# Fitting an antibody to a ferritin-like diiron protein

The surface covered by this antibody Fv lies on a ferritin-like diiron domain-containing protein. It consists of a helical face, where small and hydrophobic side chains mingle with charged and polar ones, and a neighboring loop.

Target sequence: MDLNDSNTLQNLKDAFAGESQANRRYLYFAAKADVEGENDVAAVFRSTAEGETGHAHGHLEYMEAIGDPATGLPIGRTSDNLKAAVAGETHEYTDMYPGMAATARDEGFDEIADWFETLAKAERSHANRFQKALDAME

Starting design: VH: QVQLVQSGAEVKKPGASVKVSCKAFGYTFTDYKIHWVRQAPGQGLEWVGWINPKTGNTNYAQKFQGRVTMTRDTSISTAYMELSRLRSDDTAVYYCARADIVLHYLDIWGQGTMVTVSS VL: DIQMTQSPSSVSASVGDRVTIACRASESVLFFLNWYQQRPGKAPQLLIYAAEYLHSGVPSRFSGSGSGTDFTLTINSLQPEDFATYYCQQTYNLKSTFGGGTKLEIK

Predicted complex (target, then binder):
Amino acid sequence: MDLNDSNTLQNLKDAFAGESQANRRYLYFAAKADVEGENDVAAVFRSTAEGETGHAHGHLEYMEAIGDPATGLPIGRTSDNLKAAVAGETHEYTDMYPGMAATARDEGFDEIADWFETLAKAERSHANRFQKALDAME
Amino acid sequence: QVQLVQSGAEVKKPGASVKVSCKAFGYTFTDYKIHWVRQAPGQGLEWVGWINPKTGNTNYAQKFQGRVTMTRDTSISTAYMELSRLRSDDTAVYYCARADIVLHYLDIWGQGTMVTVSS
Amino acid sequence: DIQMTQSPSSVSASVGDRVTIACRASESVLFFLNWYQQRPGKAPQLLIYAAEYLHSGVPSRFSGSGSGTDFTLTINSLQPEDFATYYCQQTYNLKSTFGGGTKLEIK
Repeated sequence: MDLNDSNTLQNLKDAFAGESQANRRYLYFAAKADVEGENDVAAVFRSTAEGETGHAHGHLEYMEAIGDPATGLPIGRTSDNLKAAVAGETHEYTDMYPGMAATARDEGFDEIADWFETLAKAERSHANRFQKALDAME
Repeated sequence: QVQLVQSGAEVKKPGASVKVSCKAFGYTFTDYKIHWVRQAPGQGLEWVGWINPKTGNTNYAQKFQGRVTMTRDTSISTAYMELSRLRSDDTAVYYCARADIVLHYLDIWGQGTMVTVSS
Repeated sequence: DIQMTQSPSSVSASVGDRVTIACRASESVLFFLNWYQQRPGKAPQLLIYAAEYLHSGVPSRFSGSGSGTDFTLTINSLQPEDFATYYCQQTYNLKSTFGGGTKLEIK
């Protein structure tokens, strides 16, 4: 069976996304634990988050032959990875965050809408930085 | 099998409106955008706009702003395009096409809907 | 709106020939450029996305290149089924624009 035709591919995508989210949640929890003086607990959160990085990269290695789970573009070589990063960041600053900001404003969450608009500008800067790196590679 | 099936041909008089439907099969409707592209007889492709079925958000070519409305019904996996105040130069085949959410390449096209506007 | 100019508007060629079609954008679209083939009476079909990547099932005799404002579609060793009209499409920054098309005819 081809991986492209399998439920296993979807499971790899879901596992990668879930572990990536958990990694960021645990880093956030570790910072809170340090502020509270629970430094041993903060170390546990950080150590656990680092362990999950290896698992997430393992999932991504299996998907490399298929394409980037976020953009569908080929990945593996640095130039391909840079194109995938530019595509993802461009989508975020032109479409995703502006759309989310419009929805938040329509629903009366003006402060959150402003936050999404601010993030869109940051993602434009990221896209430009990655594009500059891609251009330098020729 | 992944496909888009459009509603049938329409004949309209100037000033009327037309609403074309586009039903999706074989994929998760809300994971992709739907673009609308038209082609007048003997002419090239002209982009009309897109809708994101997940959010309902739309974007229209400037030329159609104020005359086109794109909607969807996610419960039946169907997108719609309505064009109002029709003119004879709106006579064309209207295509819906599935677009990648990030790169907007159009990998699946409907069969096209001929809209004829004549007095 | 970003304007897309294709050249030539038509070209006559023989089976086995190499054909190059150009597409120029009025401002940079980075690599957000797609190519389509349309046979008479049919809906267009995707050939190339993101300037250079072949869509699944597209023969390797097709290739795309370019970035910024200047893009090229190349067909190596033309086949009978390649006689069609070709369109470029930019998709940078939410709005899209098609080129005017290049009709490839058998000599």

Antibody residues carry the prefix H: (heavy chain) or L: (light chain), and target residues have no prefix. Numbering is sequential along each chain. All structures and binding changes described here are computed predictions, unconfirmed by measurement. Each variant is built on the running best, initially the starting design.

## 1. L:Y53L

In CDR-L2, L:Y53 rests against target loop residues L73 and P74 and hydrogen-bonds to D80. Due to L:Y53L, the predicted interaction is severely undermined. No reliable binding arrangement emerges, and tyrosine stays. Leucine is hydrophobic but offers neither a broad ring nor a hydroxyl, and either loss could matter.

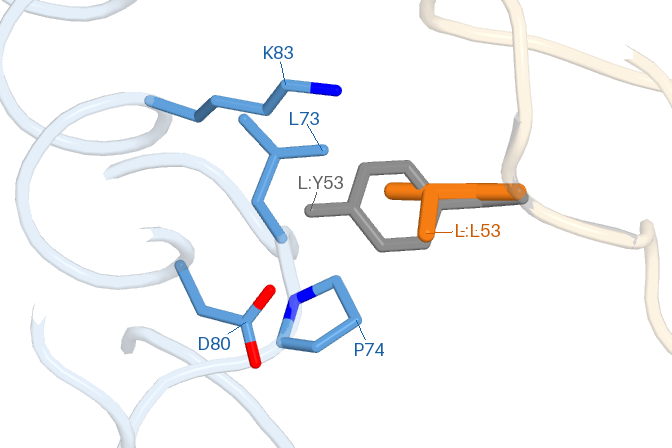
L:Y53L laid onto the earlier design's pose, with the old side chain gray, the new one orange, and target L73, P74, D80 and K83 blue. Here and below, any dashes link polar atoms that lie close in one sampled model; the text counts only contacts that most of the models share.

## 2. H:I101L and L:F31W

The backbone of H:I101 in CDR-H3 hydrogen-bonds to target H91, while L:F31 in CDR-L1 lies against K83 and V86. Together, H:I101L and L:F31W are expected to impair binding greatly. The antibody cannot be placed with confidence, and both mutations are dropped. Altered branching or a bulkier ring may spoil the fit, but their effects cannot be separated.

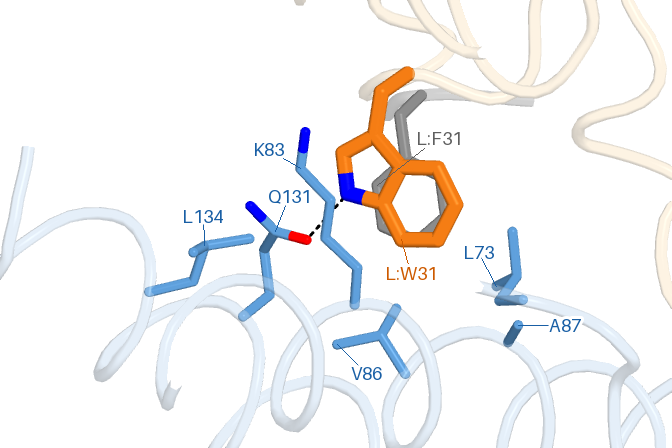
L:F31W beside target K83, V86, A87 and L134.

## 3. L:F32L

L:F32 in CDR-L1 covers A87 and T90 on the helical face. After L:F32L, the binder is predicted to hold the target about as tightly as the running best does. Leucine only grazes T90, and both the H:V102 contact with A87 and the L:Y53 hydrogen bond to D80 disappear. The contacts do not explain why this costs so little. Phenylalanine is retained.

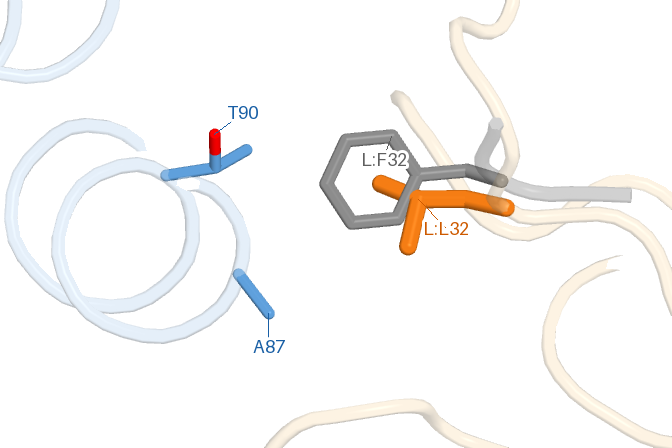
L:F32L beside target A87 and T90.

## 4. H:Y105K and L:L30Q

H:Y105 in CDR-H3 has no persistent target partner, and L:L30 in CDR-L1 leans on Q131. Due to H:Y105K and L:L30Q, the modelled interaction is reinforced, and this variant becomes the running best.

The lysine also lacks a steady partner, while the glutamine stays against Q131. Elsewhere, H:I101 gains packing against target H91, L:F31 reaches A87, and L:Y92 loses its hydrogen bond to Y93. An amide plausibly suits the polar Q131 better than leucine does, although neither mutation can be credited alone.

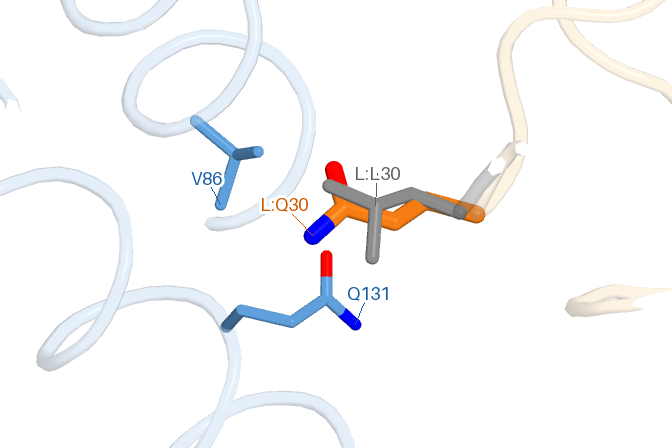
L:L30Q beside target V86 and Q131.

## 5. L:F31S and L:Y53E

L:F31 now touches K83, V86, A87 and L134, while L:Y53 meets L73, P74 and K83 and bonds to D80. Combining L:F31S with L:Y53E is predicted to impair binding sharply. No convincing complex results, and the pair is discarded. Serine probably leaves the hydrophobic patch uncovered, and glutamate may be repelled by D80.

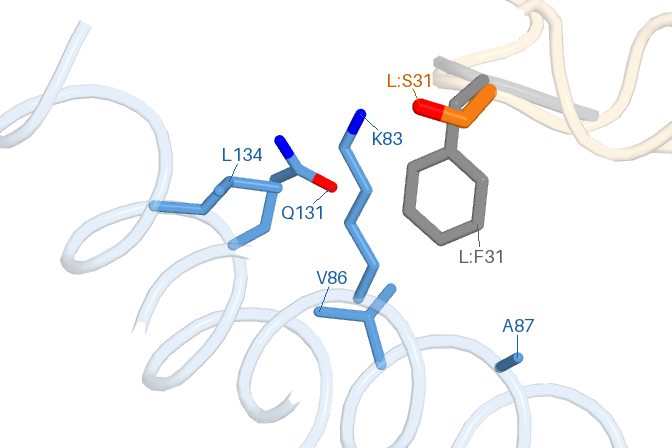
L:F31S laid onto the earlier design's pose, near target K83, V86, A87 and L134.

## 6. L:F31E

Here L:F31 alone changes, above the same patch of K83, V86, A87 and L134. After L:F31E, the modelled binder holds on far more loosely than the running best does. Its placement is uncertain, and the mutation is rejected. Glutamate could in principle pair with K83, but burying a charge among the other, nonpolar side chains probably costs more than that would return.

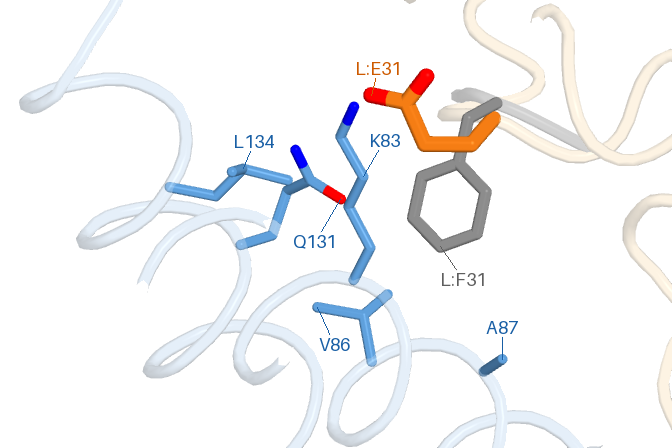
L:F31E beside target K83, V86, A87 and L134.

## 7. L:Y53K

L:Y53 lies against L73, P74 and K83, with its hydrogen bond to the acidic D80. Due to L:Y53K, the computed interaction is greatly weakened. No dependable complex is found, so tyrosine remains. A charge complementary to D80 appears insufficient, perhaps because flexible lysine replaces a ring poorly and would also lie near the positive K83.

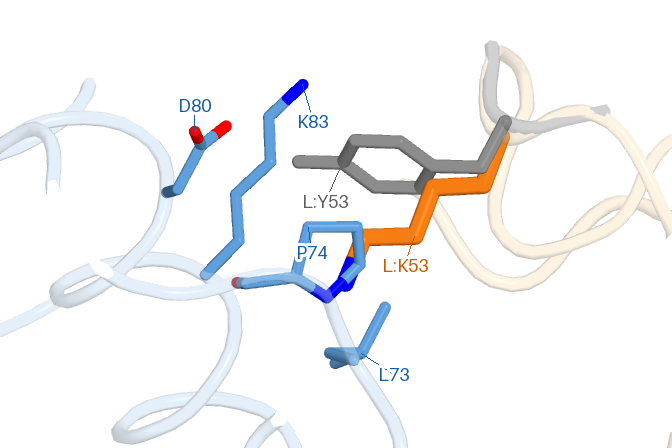
L:Y53K laid onto the earlier design's pose, near target L73, P74, D80 and K83.

## 8. H:V102I

H:V102 in CDR-H3 sits between the target's loop residue T71 and its helical A87 and H91. H:V102I probably improves binding, according to the prediction, and joins the running best. Isoleucine keeps the same partners, although L:Y49 and L:Y53 lose their packing against L73. Its extra carbon may fill the space more completely while preserving valine's β-branched shape.

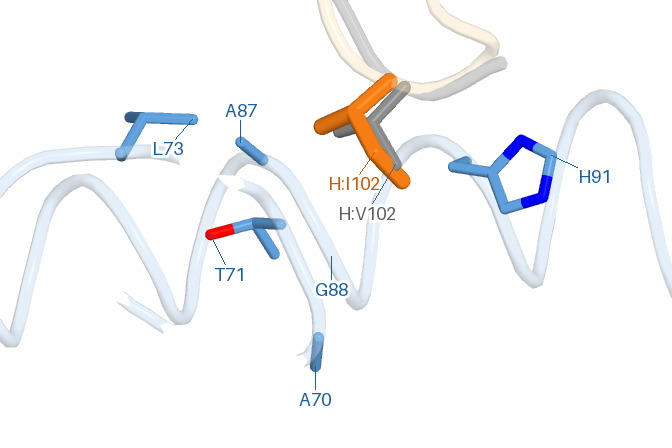
H:V102I among target T71, L73, A87 and H91.

## 9. H:I101G

H:I101 engages target H91 through both packing and a backbone hydrogen bond. After H:I101G, the binder is expected to hold on much more loosely than the running best does. The binding geometry is unresolved, and isoleucine stays. Glycine can still form backbone bonds, so the likelier causes are lost packing and a more flexible CDR-H3.

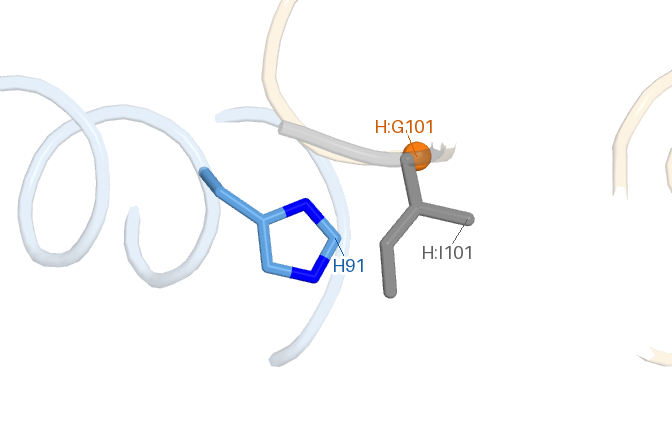
H:I101G beside target H91.

## 10. L:Y53F

L:Y53 now rests on P74 and K83 and still bonds to D80. Due to L:Y53F, which removes only the hydroxyl, the predicted interaction is badly undermined. The antibody finds no well-defined position, and the mutation is dropped. A ring alone seems inadequate here, plausibly because the hydroxyl supplies the bond to D80.

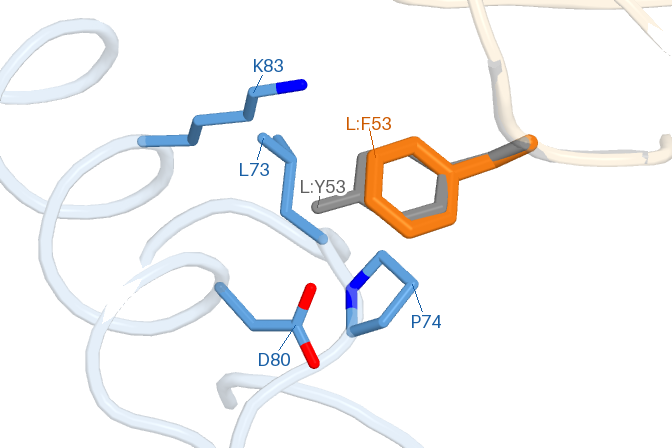
L:Y53F laid onto the earlier design's pose, near target P74, D80 and K83.

## 11. H:I102V and L:E52S

H:I102 contacts target T71, A87 and H91, and L:E52 in CDR-L2 forms a salt bridge with K83. H:I102V with L:E52S is predicted to impair binding severely. No trustworthy arrangement appears, and neither mutation is kept. Restoring valine gives up an earlier gain, and serine may be too short to reach K83, though its share of the loss is unknown.

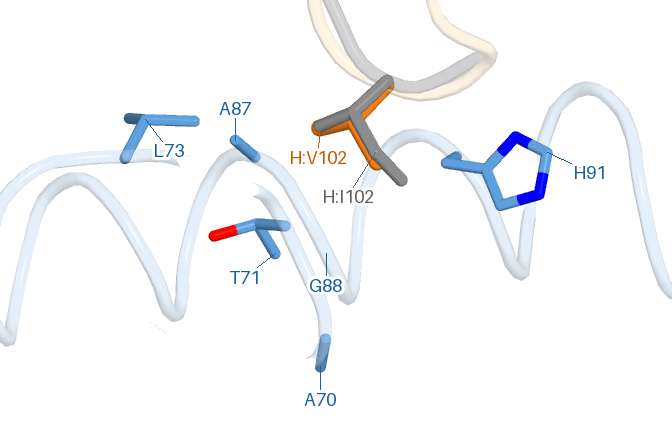
H:I102V laid onto the earlier design's pose, near target T71, A87 and H91.

## 12. L:E52N and L:Y92S

L:E52 pairs with K83, whereas L:Y92 in CDR-L3 only brushes Y93. After L:E52N and L:Y92S, the binder is predicted to hold on more tightly than the running best does, and both are carried forward.

Asparagine hydrogen-bonds to K83, which also gains a bond to the backbone of L:A50. The serine makes no lasting target contact. Neutral polar partners can apparently satisfy K83, but the gain could come from either mutation or both.

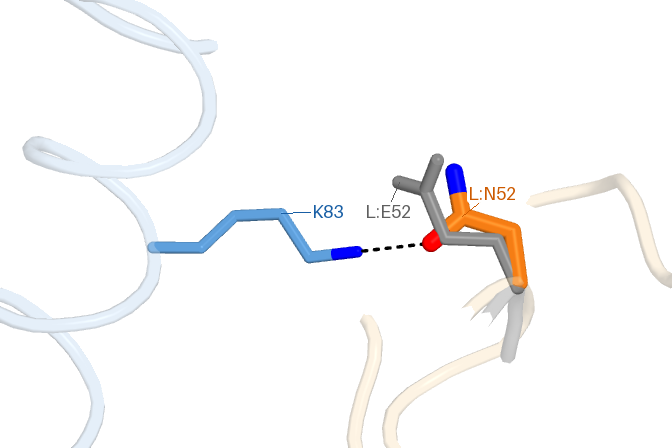
L:E52N beside target K83.

## 13. H:I102M and L:Y49R

H:I102 fits against target T71, A87 and H91, and the framework residue L:Y49 makes glancing contact with P74. Due to H:I102M and L:Y49R, the modelled interaction is strongly undermined, and the pair is set aside. Methionine keeps T71 and H91 but loses A87, while arginine merely skims G72 and P74. An unbranched side chain may fill the site less well, and the added charge finds no evident partner. Either could contribute.

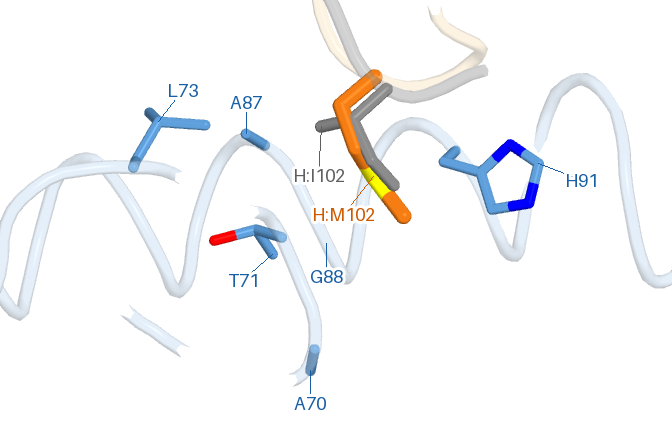
H:I102M among target T71, A87 and H91.

## 14. L:F31I and L:Y53G

L:F31 covers K83, V86, A87 and L134, while L:Y53 lies against P74, D80 and K83 and bonds to D80. Together, L:F31I and L:Y53G are expected to weaken binding drastically. The complex cannot be modelled reliably, and both aromatic residues stay. Isoleucine may cover less of the patch than a ring does, and glycine removes the other side chain entirely.

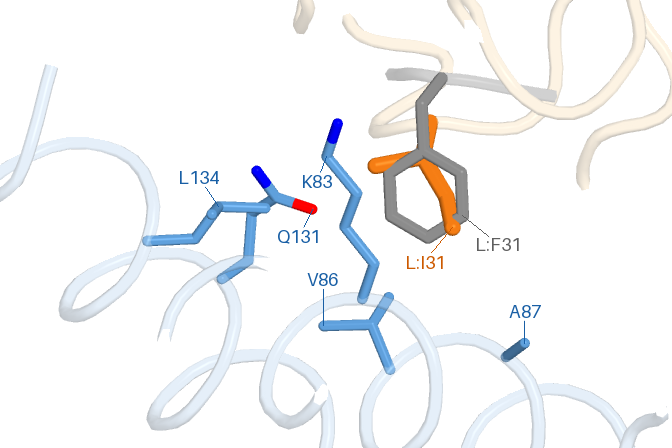
L:F31I beside target K83, V86, A87 and L134.

## 15. L:Y53T

This mutation puts a shorter hydroxyl-bearing side chain where L:Y53 meets P74, D80 and K83. After L:Y53T, the binder is predicted to hold on more loosely than the running best does, so tyrosine is kept. Threonine retains only P74, although L:Y49 regains L73. Its hydroxyl presumably falls short of D80. The contacts leave unexplained why this loss is milder than with phenylalanine.

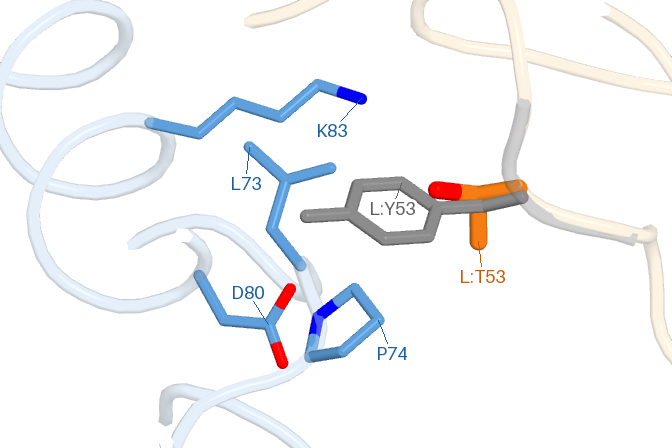
L:Y53T beside target L73, P74, D80 and K83.

## The resulting design

The overall best is variant 12, which carries H:V102I, H:Y105K, L:L30Q, L:E52N and L:Y92S. It is predicted to bind far better than the starting design, with moderate confidence in the modelled interface.

Final design: VH: QVQLVQSGAEVKKPGASVKVSCKAFGYTFTDYKIHWVRQAPGQGLEWVGWINPKTGNTNYAQKFQGRVTMTRDTSISTAYMELSRLRSDDTAVYYCARADIILHKLDIWGQGTMVTVSS VL: DIQMTQSPSSVSASVGDRVTIACRASESVQFFLNWYQQRPGKAPQLLIYAANYLHSGVPSRFSGSGSGTDFTLTINSLQPEDFATYYCQQTSNLKSTFGGGTKLEIK

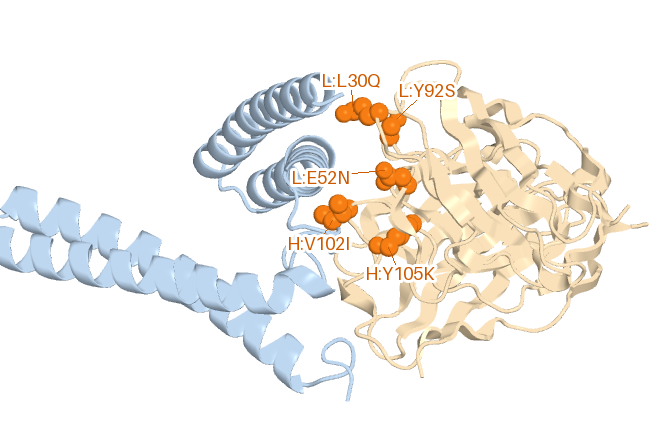
The whole final complex, with the target pale blue, the binder pale orange, and side chains that differ from the start as orange spheres.

## What this target wants from a binder

The predictions favor phenylalanine at L:31, covering K83, V86, A87 and L134, and tyrosine at L:53, combining ring packing with a hydrogen bond to D80. In CDR-H3 they favor isoleucine at both H:101, against target H91, and H:102, between T71, A87 and H91.

Neutral amides appear to suit L:30 and L:52, which hydrogen-bond to Q131 and K83 respectively in the final model, though each is tested only alongside another mutation. L:32 accepts phenylalanine or leucine. The salt bridge from H:K33 to D95 and the packing of H:L103 against L73 and of L:L94 against T94 and D95 remain, but their importance is untested.

The predictions argue against glutamate at L:31, glycine at H:101, and every tested replacement of L:Y53, even phenylalanine. Other changes at L:31, and methionine at H:102, also warrant caution, although that evidence comes only from paired mutations.